Interviewer: The target is a DUF4143 domain-containing protein from Lachnotalea sp. AF33-28, possibly one domain of it: MKQGARAREYEDALHWLVSAEVVTKVPRCTKPALPLSAYEDLSAFKVYAADVALLRRLAQLDISSFLHPTQLFTEFKGAFVENYILQALTAAFPVPLRYWTSSDNRYEVDFLLQHKNHIIPIEVKADTNISSSSLKAIKRLHDNDFGLRIRYSLQNLKLDGDVLNIPFFMADWTEKLITLALQRSV
The starting design is a 66-residue minibinder: MRKKLASALKISEEEFDKQVKVAFGLGDVSDEERKRLEKIAQKLNKEAMDALDEAFDREFDEFFNR

Co-folded model of the target and the binder:
């Protein structure tokens, strides 16, 4: 019941909402390589809405039958934070964002950013767990030196190898941070 | 909505430069100064979390408390 759920089941209503600029589609890429547009899976996308209530109506979810309110709150909060990061990145970078899943769908990277000649996998962690199994998986599965991989979280700014942890309060500085981080890898 | 939240989650260029210096190991930063800047970042992370929580709670409450 996440914001950014695959909207394939809701395609007709979603088309109207995208046309009205109420939601944003983030297409899937099968391969995290330049240019991202060449590897876009046109039939698979996530949907992000500025209004969480609207996404829930599109999904036709009966939330009262599911869960303790705290558990429900946590799931929607994660999608809300991903949407905040999506908006910050879309404002700063001209190439549209995509996401990636492994061919067996075991791993998902929230966003792929194409910036200059780099593909930068990005994950958003809204909790205190900073384990990055998907960032590790995309590097392993594509045998690719990305130069930089990004995690947004509630932890302090840190460059750990080629993984840059960006705290949410620095999200608007992402382009400058990428420049600084890539300069160190030369 | 993004404008309100972005305003709550921004820092000055001066604070950005200090956080980068610590994180990227630039310049000579004493252990005391590093710890001080890390505490400032922890406080900013808490403020960011509170701002995100408040924004989310408002939208969540409006949906469920009709």
């Amino acid at each position: 019941m996440k914001q950014g759920a695959r909207a394939r089941e809701y395609e007709d209503a979603l088309h109207w909402l995208v046309s009205a600029e109420v939601v944003t589609k983030v297409p899937r890429c099968t391969k995290p390589a330049l240019p991202l547009s060449a590897y876009e899976d046109l039939s698979a996308f996530k949907v992000y809405a500025a209004d969480v209530a609207l996404l829930r109506r599109l999904a036709q979810l009966d939330i009262s039958s599911f869960l303790h309110p705290t558990q429900l709150f946590t799931e929607f909060k994660g999608a809300f934070v991903e949407n905040y990061i999506l908006q910050a990145l879309t404002a700063a970078f001209p190439v549209p964002l995509r996401y990636w899943t492994s061919s067996d769908n075991r791993y998902e990277v929230d966003f792929l950013l194409q910036h200059k000649n780099h593909i930068i996998p990005i994950e958003v962690k809204a909790d205190t767990n900073i384990s990055s199994s998907s960032l590790k998986a995309i590097k392993r599965l594509h045998d690719n030196d990305f130069g930089l991989r990004i995690r947004y979280s509630l932890q302090n700014l840190k460059l750990d190898g080629d993984v840059l942890n960006i705290p949410f309060f620095m999200a608007d500085w992402t382009e400058k941070l990428i420049t600084l981080a890539l300069q160190r890898s030369v | 909505m993004r404008k309100k939240l972005a305003s709550a989650l921004k820092i000055s260029e001066e604070e950005f430069d200090k956080q980068v210096k610590v994180a990227f190991g630039l310049g000579d930063v004493s252990d005391e100064e590093r710890k001080r800047l890390e505490k400032i970042a922890q406080k900013l992370n808490k403020e960011a979390m509170d701002a995100l929580d408040e924004a989310f709670d408002r939208e969540f409450d409006e949906f469920f408390n009709r």
How does it sit on the target?

Designer: It is a three-helix protein. Leu5 and Leu9 on its first helix lie against the target's Phe80 and Tyr84. On helix 2, Phe16 and Phe24 cover a greasy strip that includes the target's Met170, Trp173, Leu177 and Leu180, while Glu13 forms a salt bridge with the target's Lys176. Helix 3 runs past the target's Leu154, Phe168 and Phe80, with Asn45 hydrogen-bonding to Asn156 and to the backbone of Leu154. All of this, structures and rankings alike, is model prediction; no experiment has tested any of it.

Interviewer: The first mutant carries Phe24→Leu / Asp57→Asn / Phe63→His. How does it fare?

Designer: It ranks about level with the starting design, which stays the template. On helix 2, Phe24 touches the target's Leu159, Leu164, Leu180, Ala181 and Arg184; Leu24 keeps only Leu159, plus the backbone hydrogen bond to Arg184. Near the end of helix 3, His63 loses Ala53 and only grazes Arg56. Residue 57 has little contact either way. The lost contacts would suggest a penalty, so they don't explain the level result.

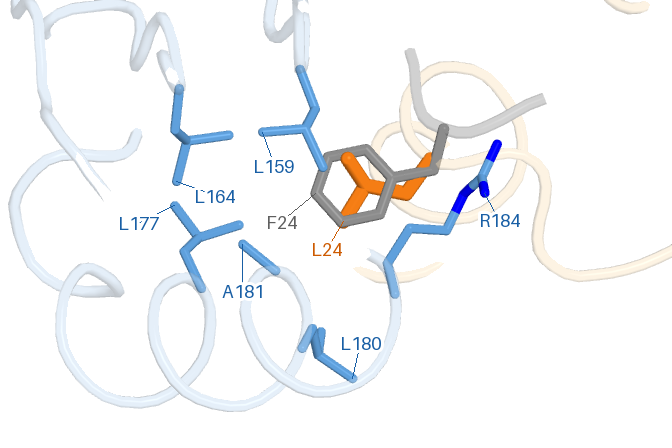
Binder mutation Phe24→Leu, old side chain gray and new one orange, with the target's Leu159, Leu164, Leu177, Leu180, Ala181 and Arg184 in blue. In every panel, a dashed line is a polar contact in that particular model; the text follows the consensus of the predictions, so the two can differ.

Interviewer: Next, Ala23→Gly / Met49→Gln, on helices 2 and 3.

Designer: The modelled interaction gets stronger, and both mutations enter the template. Ala23 touches the target's Leu157; Gly23 instead pairs backbone to backbone with Leu159, and neighbouring Phe24 now also reaches Leu157 and Leu177. Gln49 stays against Leu154, as Met49 does. Perhaps the smaller glycine allows a closer approach, but the two mutations come together, so neither can claim the gain.

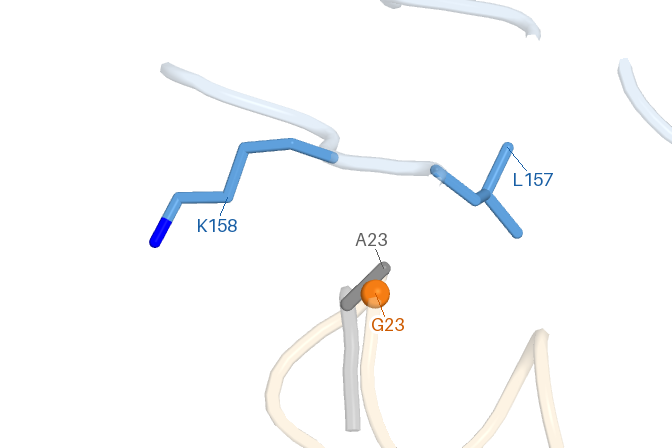
Binder mutation Ala23→Gly beside the target's Leu157 and Lys158.

Interviewer: What about Leu44→Arg / Glu59→Gln, both on helix 3?

Designer: No real change is predicted, and the template stands. Arg44 still lies on the target's Phe169, as Leu44 does. Gln59 keeps Phe80 and adds side-chain hydrogen bonds to the backbone of Ala50 and Val52. Leu9, however, loses Tyr84, which may offset those new bonds.

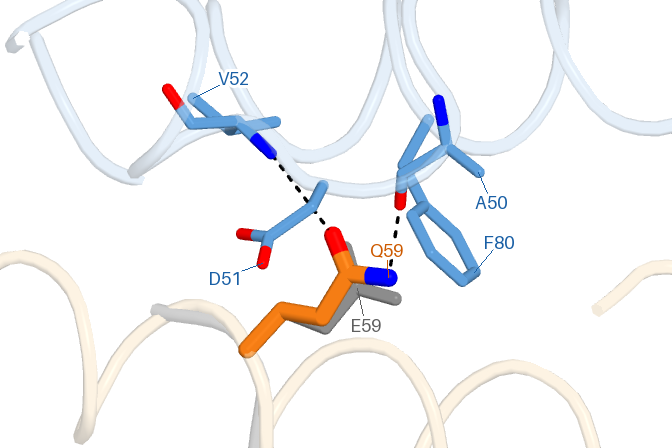
Binder mutation Glu59→Gln near the target's Ala50, Asp51, Val52 and Phe80.

Interviewer: And Glu13→Gln / Glu59→Lys?

Designer: This mutant also ranks level, so nothing is carried forward. Gln13 still touches the target's Trp173 but, being neutral, gives up the salt bridge with Lys176. Lys59 gains one with Asp51 while staying on Phe80. One charge pair replaces another, which may be why the prediction hardly moves.

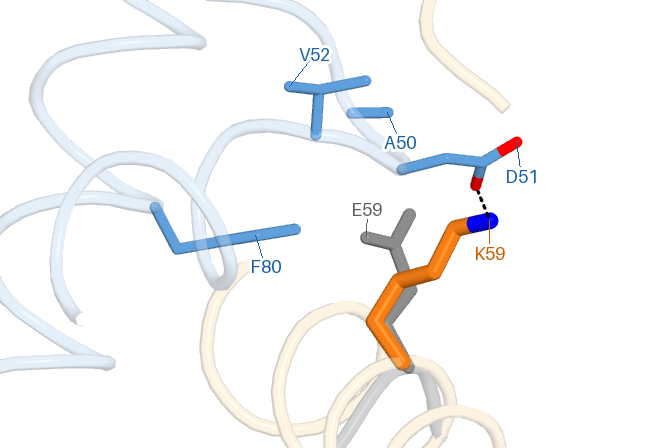
Binder mutation Glu59→Lys near the target's Ala50, Asp51, Val52 and Phe80.

Interviewer: Now Val20→Gln on helix 2, with Leu26→Phe in the loop after it.

Designer: This one ranks far worse, and the template is kept. In the template, Val20 sits on the target's Leu180 and Leu26 on Arg184. For the mutant, the model settles on no reliable placement, so there are no new contacts to interpret. A polar glutamine facing leucine is a plausible culprit, but the larger Phe26 could equally matter.

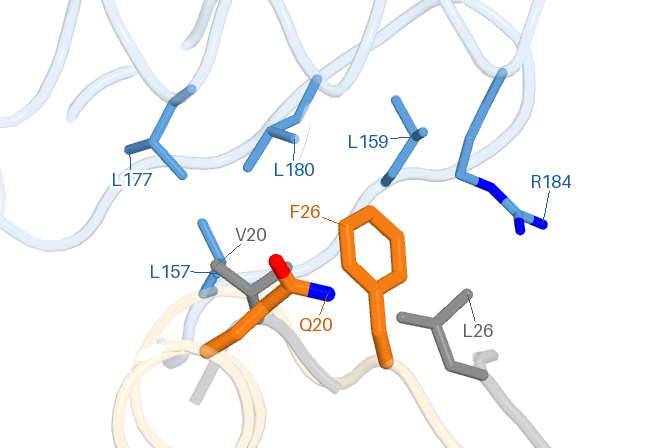
Binder mutations Val20→Gln and Leu26→Phe, laid onto the earlier design's pose, with the target's Leu157, Leu159, Leu177, Leu180 and Arg184.

Interviewer: Helix 3 again: Glu59→Met / Glu62→Lys.

Designer: The mutant is neither more nor less likely to bind, by the model, and the template is unchanged. Met59 holds the target's Phe80 and adds Val52, a natural match for a greasy side chain. Residue 62 makes only marginal contact with Arg56 as either glutamate or lysine. The small gain at 59 doesn't show in the ranking.

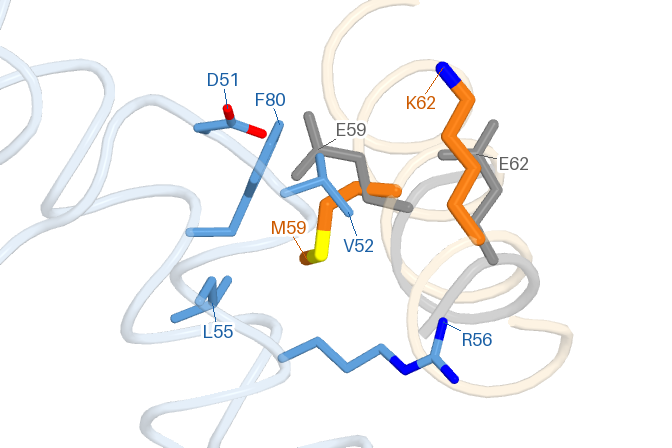
Binder mutations Glu59→Met and Glu62→Lys near the target's Asp51, Val52, Leu55, Arg56 and Phe80.

Interviewer: Then Phe24→Tyr / Glu59→Ala / Phe60→Tyr.

Designer: Again the ranking barely moves, and the template stays. Tyr24 keeps most of Phe24's greasy contacts; it loses Arg184, including the backbone hydrogen bond, but its side chain bonds to the backbone of Leu177. Ala59 swaps Phe80 for Val52, and Tyr60 swaps Phe76 for Phe73. Tyrosine is still a large aromatic, which probably helps it stand in for phenylalanine.

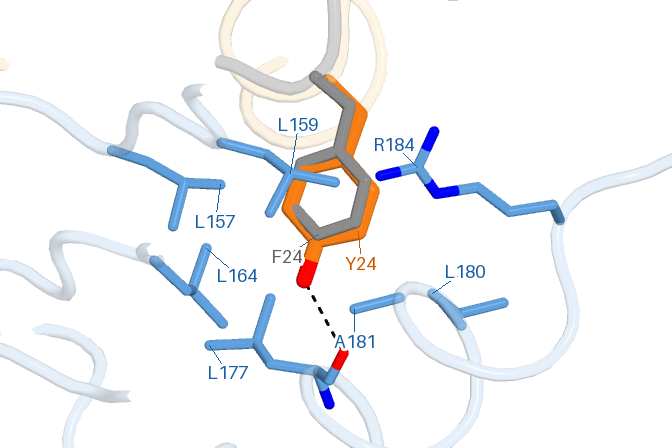
Binder mutation Phe24→Tyr among the target's Leu157, Leu159, Leu164, Leu177, Leu180, Ala181 and Arg184.

Interviewer: Arg2→Ser / Leu26→Ala trims two side chains, one at the start of helix 1 and one in a loop.

Designer: Predicted binding is about as strong as before, so the template remains. Arg2 touches the target's Gln87 and Leu26 touches Arg184; Ser2 and Ala26 hold neither. Two such small contacts seem to be worth little here.

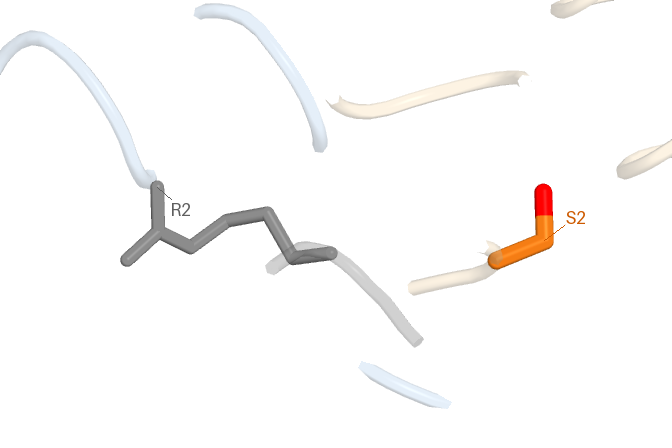
Binder mutation Arg2→Ser, with the old binder laid onto the new pose and no target residue close enough to be drawn.

Interviewer: How about Gln19→Tyr / Ala55→Ile / Phe63→Leu?

Designer: The mutant ranks worse, and the template holds. Tyr19 keeps the target's Met170 and adds Phe169, and Ile55 stays on Phe80. Leu63 trades Val52 for Arg56, Gln60 and Phe76, while Ala41 loses Asn156. On balance the contacts don't explain the drop, and the three mutations can't be separated.

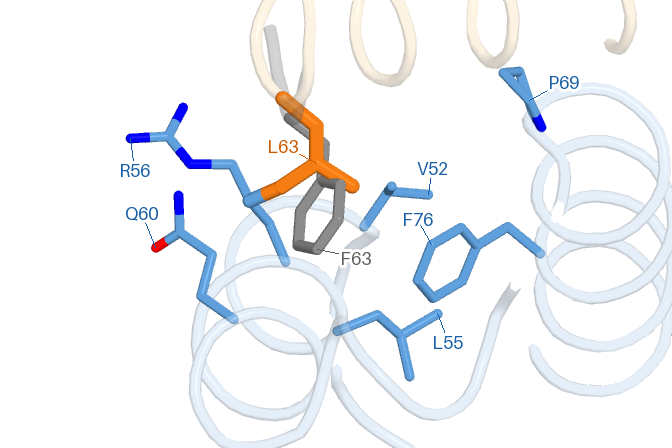
Binder mutation Phe63→Leu near the target's Val52, Leu55, Arg56, Gln60, Pro69 and Phe76.

Interviewer: Phe16→Gln / Leu52→Met / Phe63→Met touches helices 2 and 3.

Designer: Predicted binding is far weaker, and none of it is kept. Phe16 spans the target's Met170, Trp173, Lys176, Leu177 and Leu180; Gln16 keeps only the first two. Met52 loses Tyr84 but stays on Phe168, and Met63 exchanges Val52 for Leu55 and Arg56. Ile11 also loses Met170 and Trp173. A polar side chain in this greasy strip is a likely contributor, though not an isolated one.

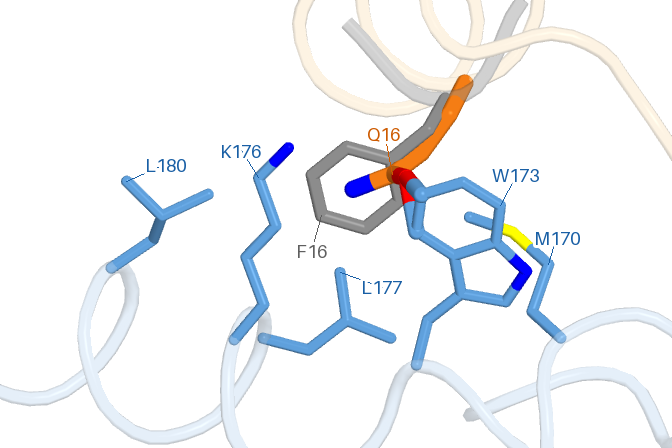
Binder mutation Phe16→Gln beside the target's Met170, Trp173, Lys176, Leu177 and Leu180.

Interviewer: Next, Arg2→Phe / Leu52→Ile / Phe56→Arg.

Designer: The model predicts a gain, and all three mutations join the template. Arg2 touches only the target's Gln87, whereas Phe2 reaches Phe80, Asn83 and Tyr84 as well. Ile52 keeps Phe168 and exchanges Tyr84 for Phe80. Arg56 stays on Lys77 and Phe80 but gives up Phe76. The new aromatic contacts at residue 2 may help; Arg56 beside the like-charged Lys77 has no obvious benefit.

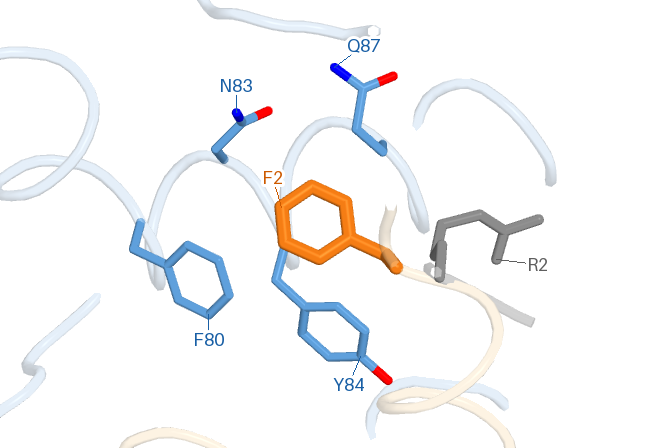
Binder mutation Arg2→Phe beside the target's Phe80, Asn83, Tyr84 and Gln87.

Interviewer: On that template, Phe24→Tyr returns, now with Leu44→Tyr / Phe60→Val.

Designer: It ranks about the same, so the template doesn't change. Tyr24 retains every contact of Phe24 and adds a side-chain hydrogen bond to the backbone of Leu177. Tyr44 stays on the target's Phe169. Val60, being smaller, keeps Phe73 and Lys77 but loses Val52, Phe76 and Phe80. That loss may cancel the extra bond.

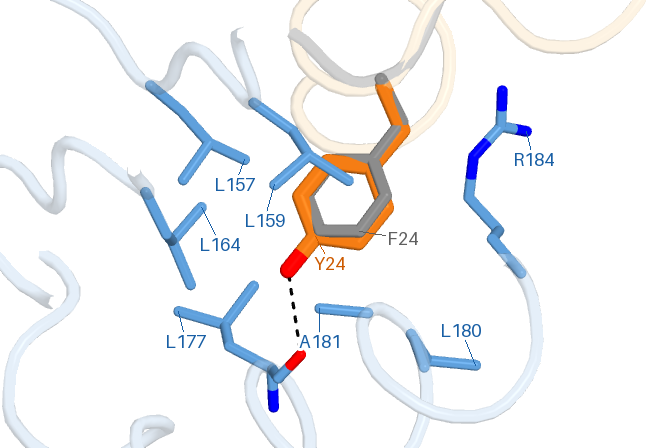
Binder mutation Phe24→Tyr in the later template, among the target's Leu157, Leu159, Leu164, Leu177, Leu180, Ala181 and Arg184.

Interviewer: What do Arg56→Glu / Phe60→Gly / Phe64→Ile do, all on helix 3?

Designer: The modelled interaction gets weaker, and the template stays. Glu56 still touches the target's Lys77 and Phe80. Gly60, with no side chain to offer, loses all five of Phe60's contacts, and Ile64 loses Thr70, Phe73 and Thr74. That stripped patch is the likeliest reason, although the mutations aren't tested singly.

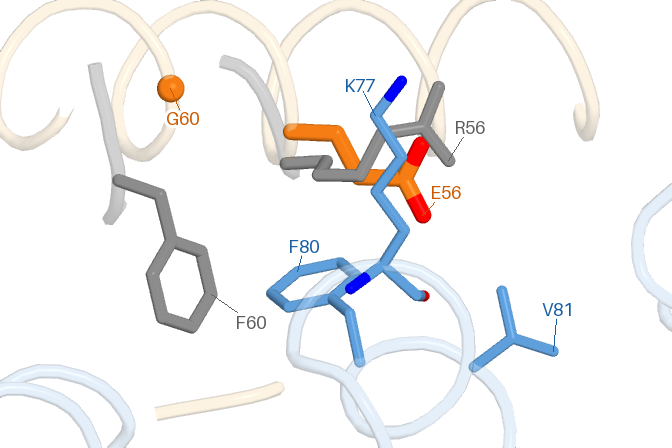
Binder mutations Phe60→Gly and Arg56→Glu, with the old binder laid onto the new pose, near the target's Lys77, Phe80 and Val81.

Interviewer: And Gln19→Val / Phe24→Tyr / Ala41→Trp?

Designer: It is far less likely to bind, by the model, so the template is retained. Val19 keeps the target's Met170 and adds Leu157. Tyr24 loses only Leu177's side chain while bonding to its backbone. Trp41 keeps Asn156 and adds Phe169. Elsewhere, Arg56 loses Phe80 and Phe60 loses Val52. These modest losses don't account for so large a fall; Tyr24 ranks level in two other mutants, so it is an unlikely sole cause.

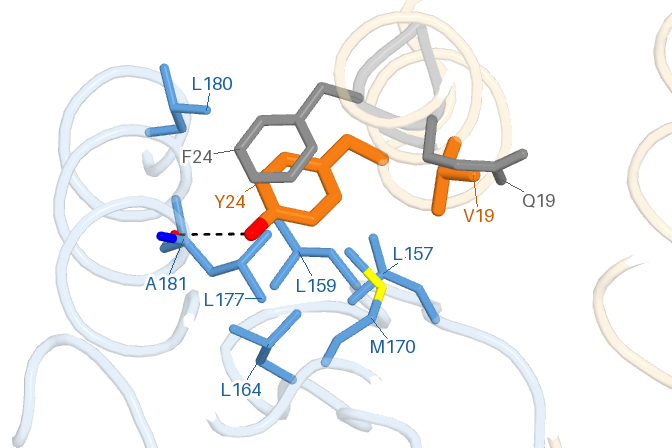
Binder mutations Phe24→Tyr and Gln19→Val near the target's Leu157, Leu159, Leu164, Met170, Leu177, Leu180 and Ala181.

Interviewer: Now Ile11→Glu / Gln49→Met / Arg56→Asn.

Designer: This mutant ranks far worse too, and the template stands. Ile11, in the loop before helix 2, rests on the target's Phe169, Met170 and Trp173; Glu11 touches none of them. Met49 keeps Leu154 and adds Val81 and Phe168, while Asn56 swaps Lys77 for Val52. The whole pose shifts, and Phe2 loses Phe80 and Asn83. A charged side chain suits that greasy site poorly, which may be part of the cause.

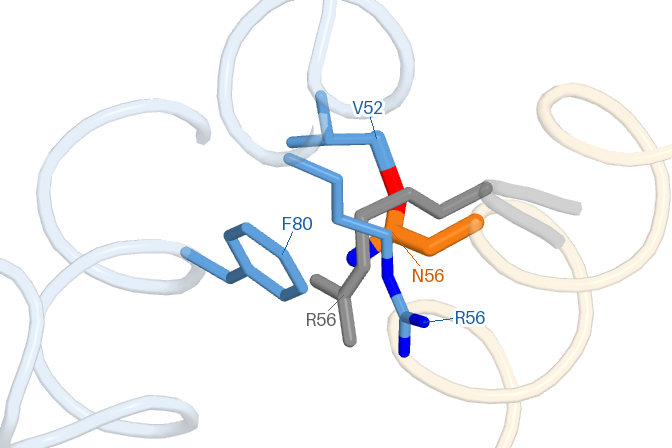
Binder mutation Arg56→Asn, with the old binder laid onto the new pose, near the target's Val52, Arg56 and Phe80.

Interviewer: Which design comes out on top overall?

Designer: The template with Arg2→Phe / Ala23→Gly / Met49→Gln / Leu52→Ile / Phe56→Arg. It ranks far better than the starting design, and its modelled interface is confident. Its sequence is: MFKKLASALKISEEEFDKQVKVGFGLGDVSDEERKRLEKIAQKLNKEAQDAIDEARDREFDEFFNR

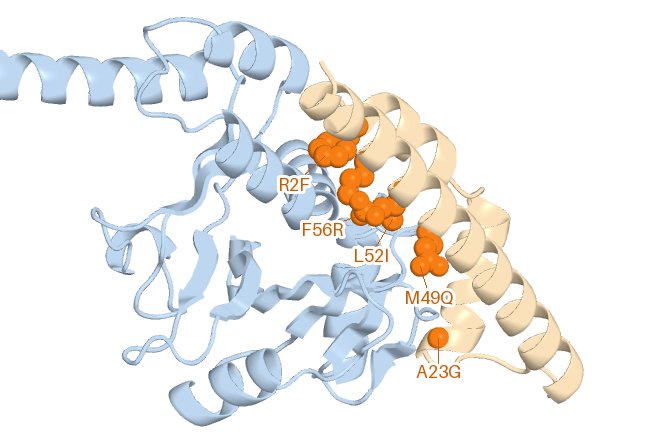
The whole final complex, target pale blue and binder pale orange, with the side chains that differ from the starting design as orange spheres.

Interviewer: So what does this target want from a binder?

Designer: The predictions favor a greasy helix 2 and the loop before it: Ile11, Phe16 and Val20 against the target's Phe169, Met170, Trp173, Leu177 and Leu180. Every mutant that puts a polar or charged residue at one of these positions falls far, though always with other mutations alongside. Position 24 wants bulk, and Phe or Tyr both serve; Leu also ranks level in the one mutant that has it.

On helix 1, an aromatic at position 2 looks useful against Phe80 and Tyr84, but its gain is shared with Ile52 and Arg56. Gly23 and Gln49 likewise share theirs. On helix 3, position 60 accepts Phe, Tyr or Val, while Gly appears in a weaker mutant, so some side chain there seems wise. Position 59 is forgiving: Gln, Lys, Met and Ala all rank level. The salt bridge from Glu13 to Lys176 looks dispensable, at least when Lys59 forms another with Asp51.

The main things to avoid are polar or charged groups facing the greasy strip, and stripping the aromatics at 60 and 64 together. Extra contacts alone are a poor guide: mutants with Tyr19 or Trp41 gain some and still rank lower.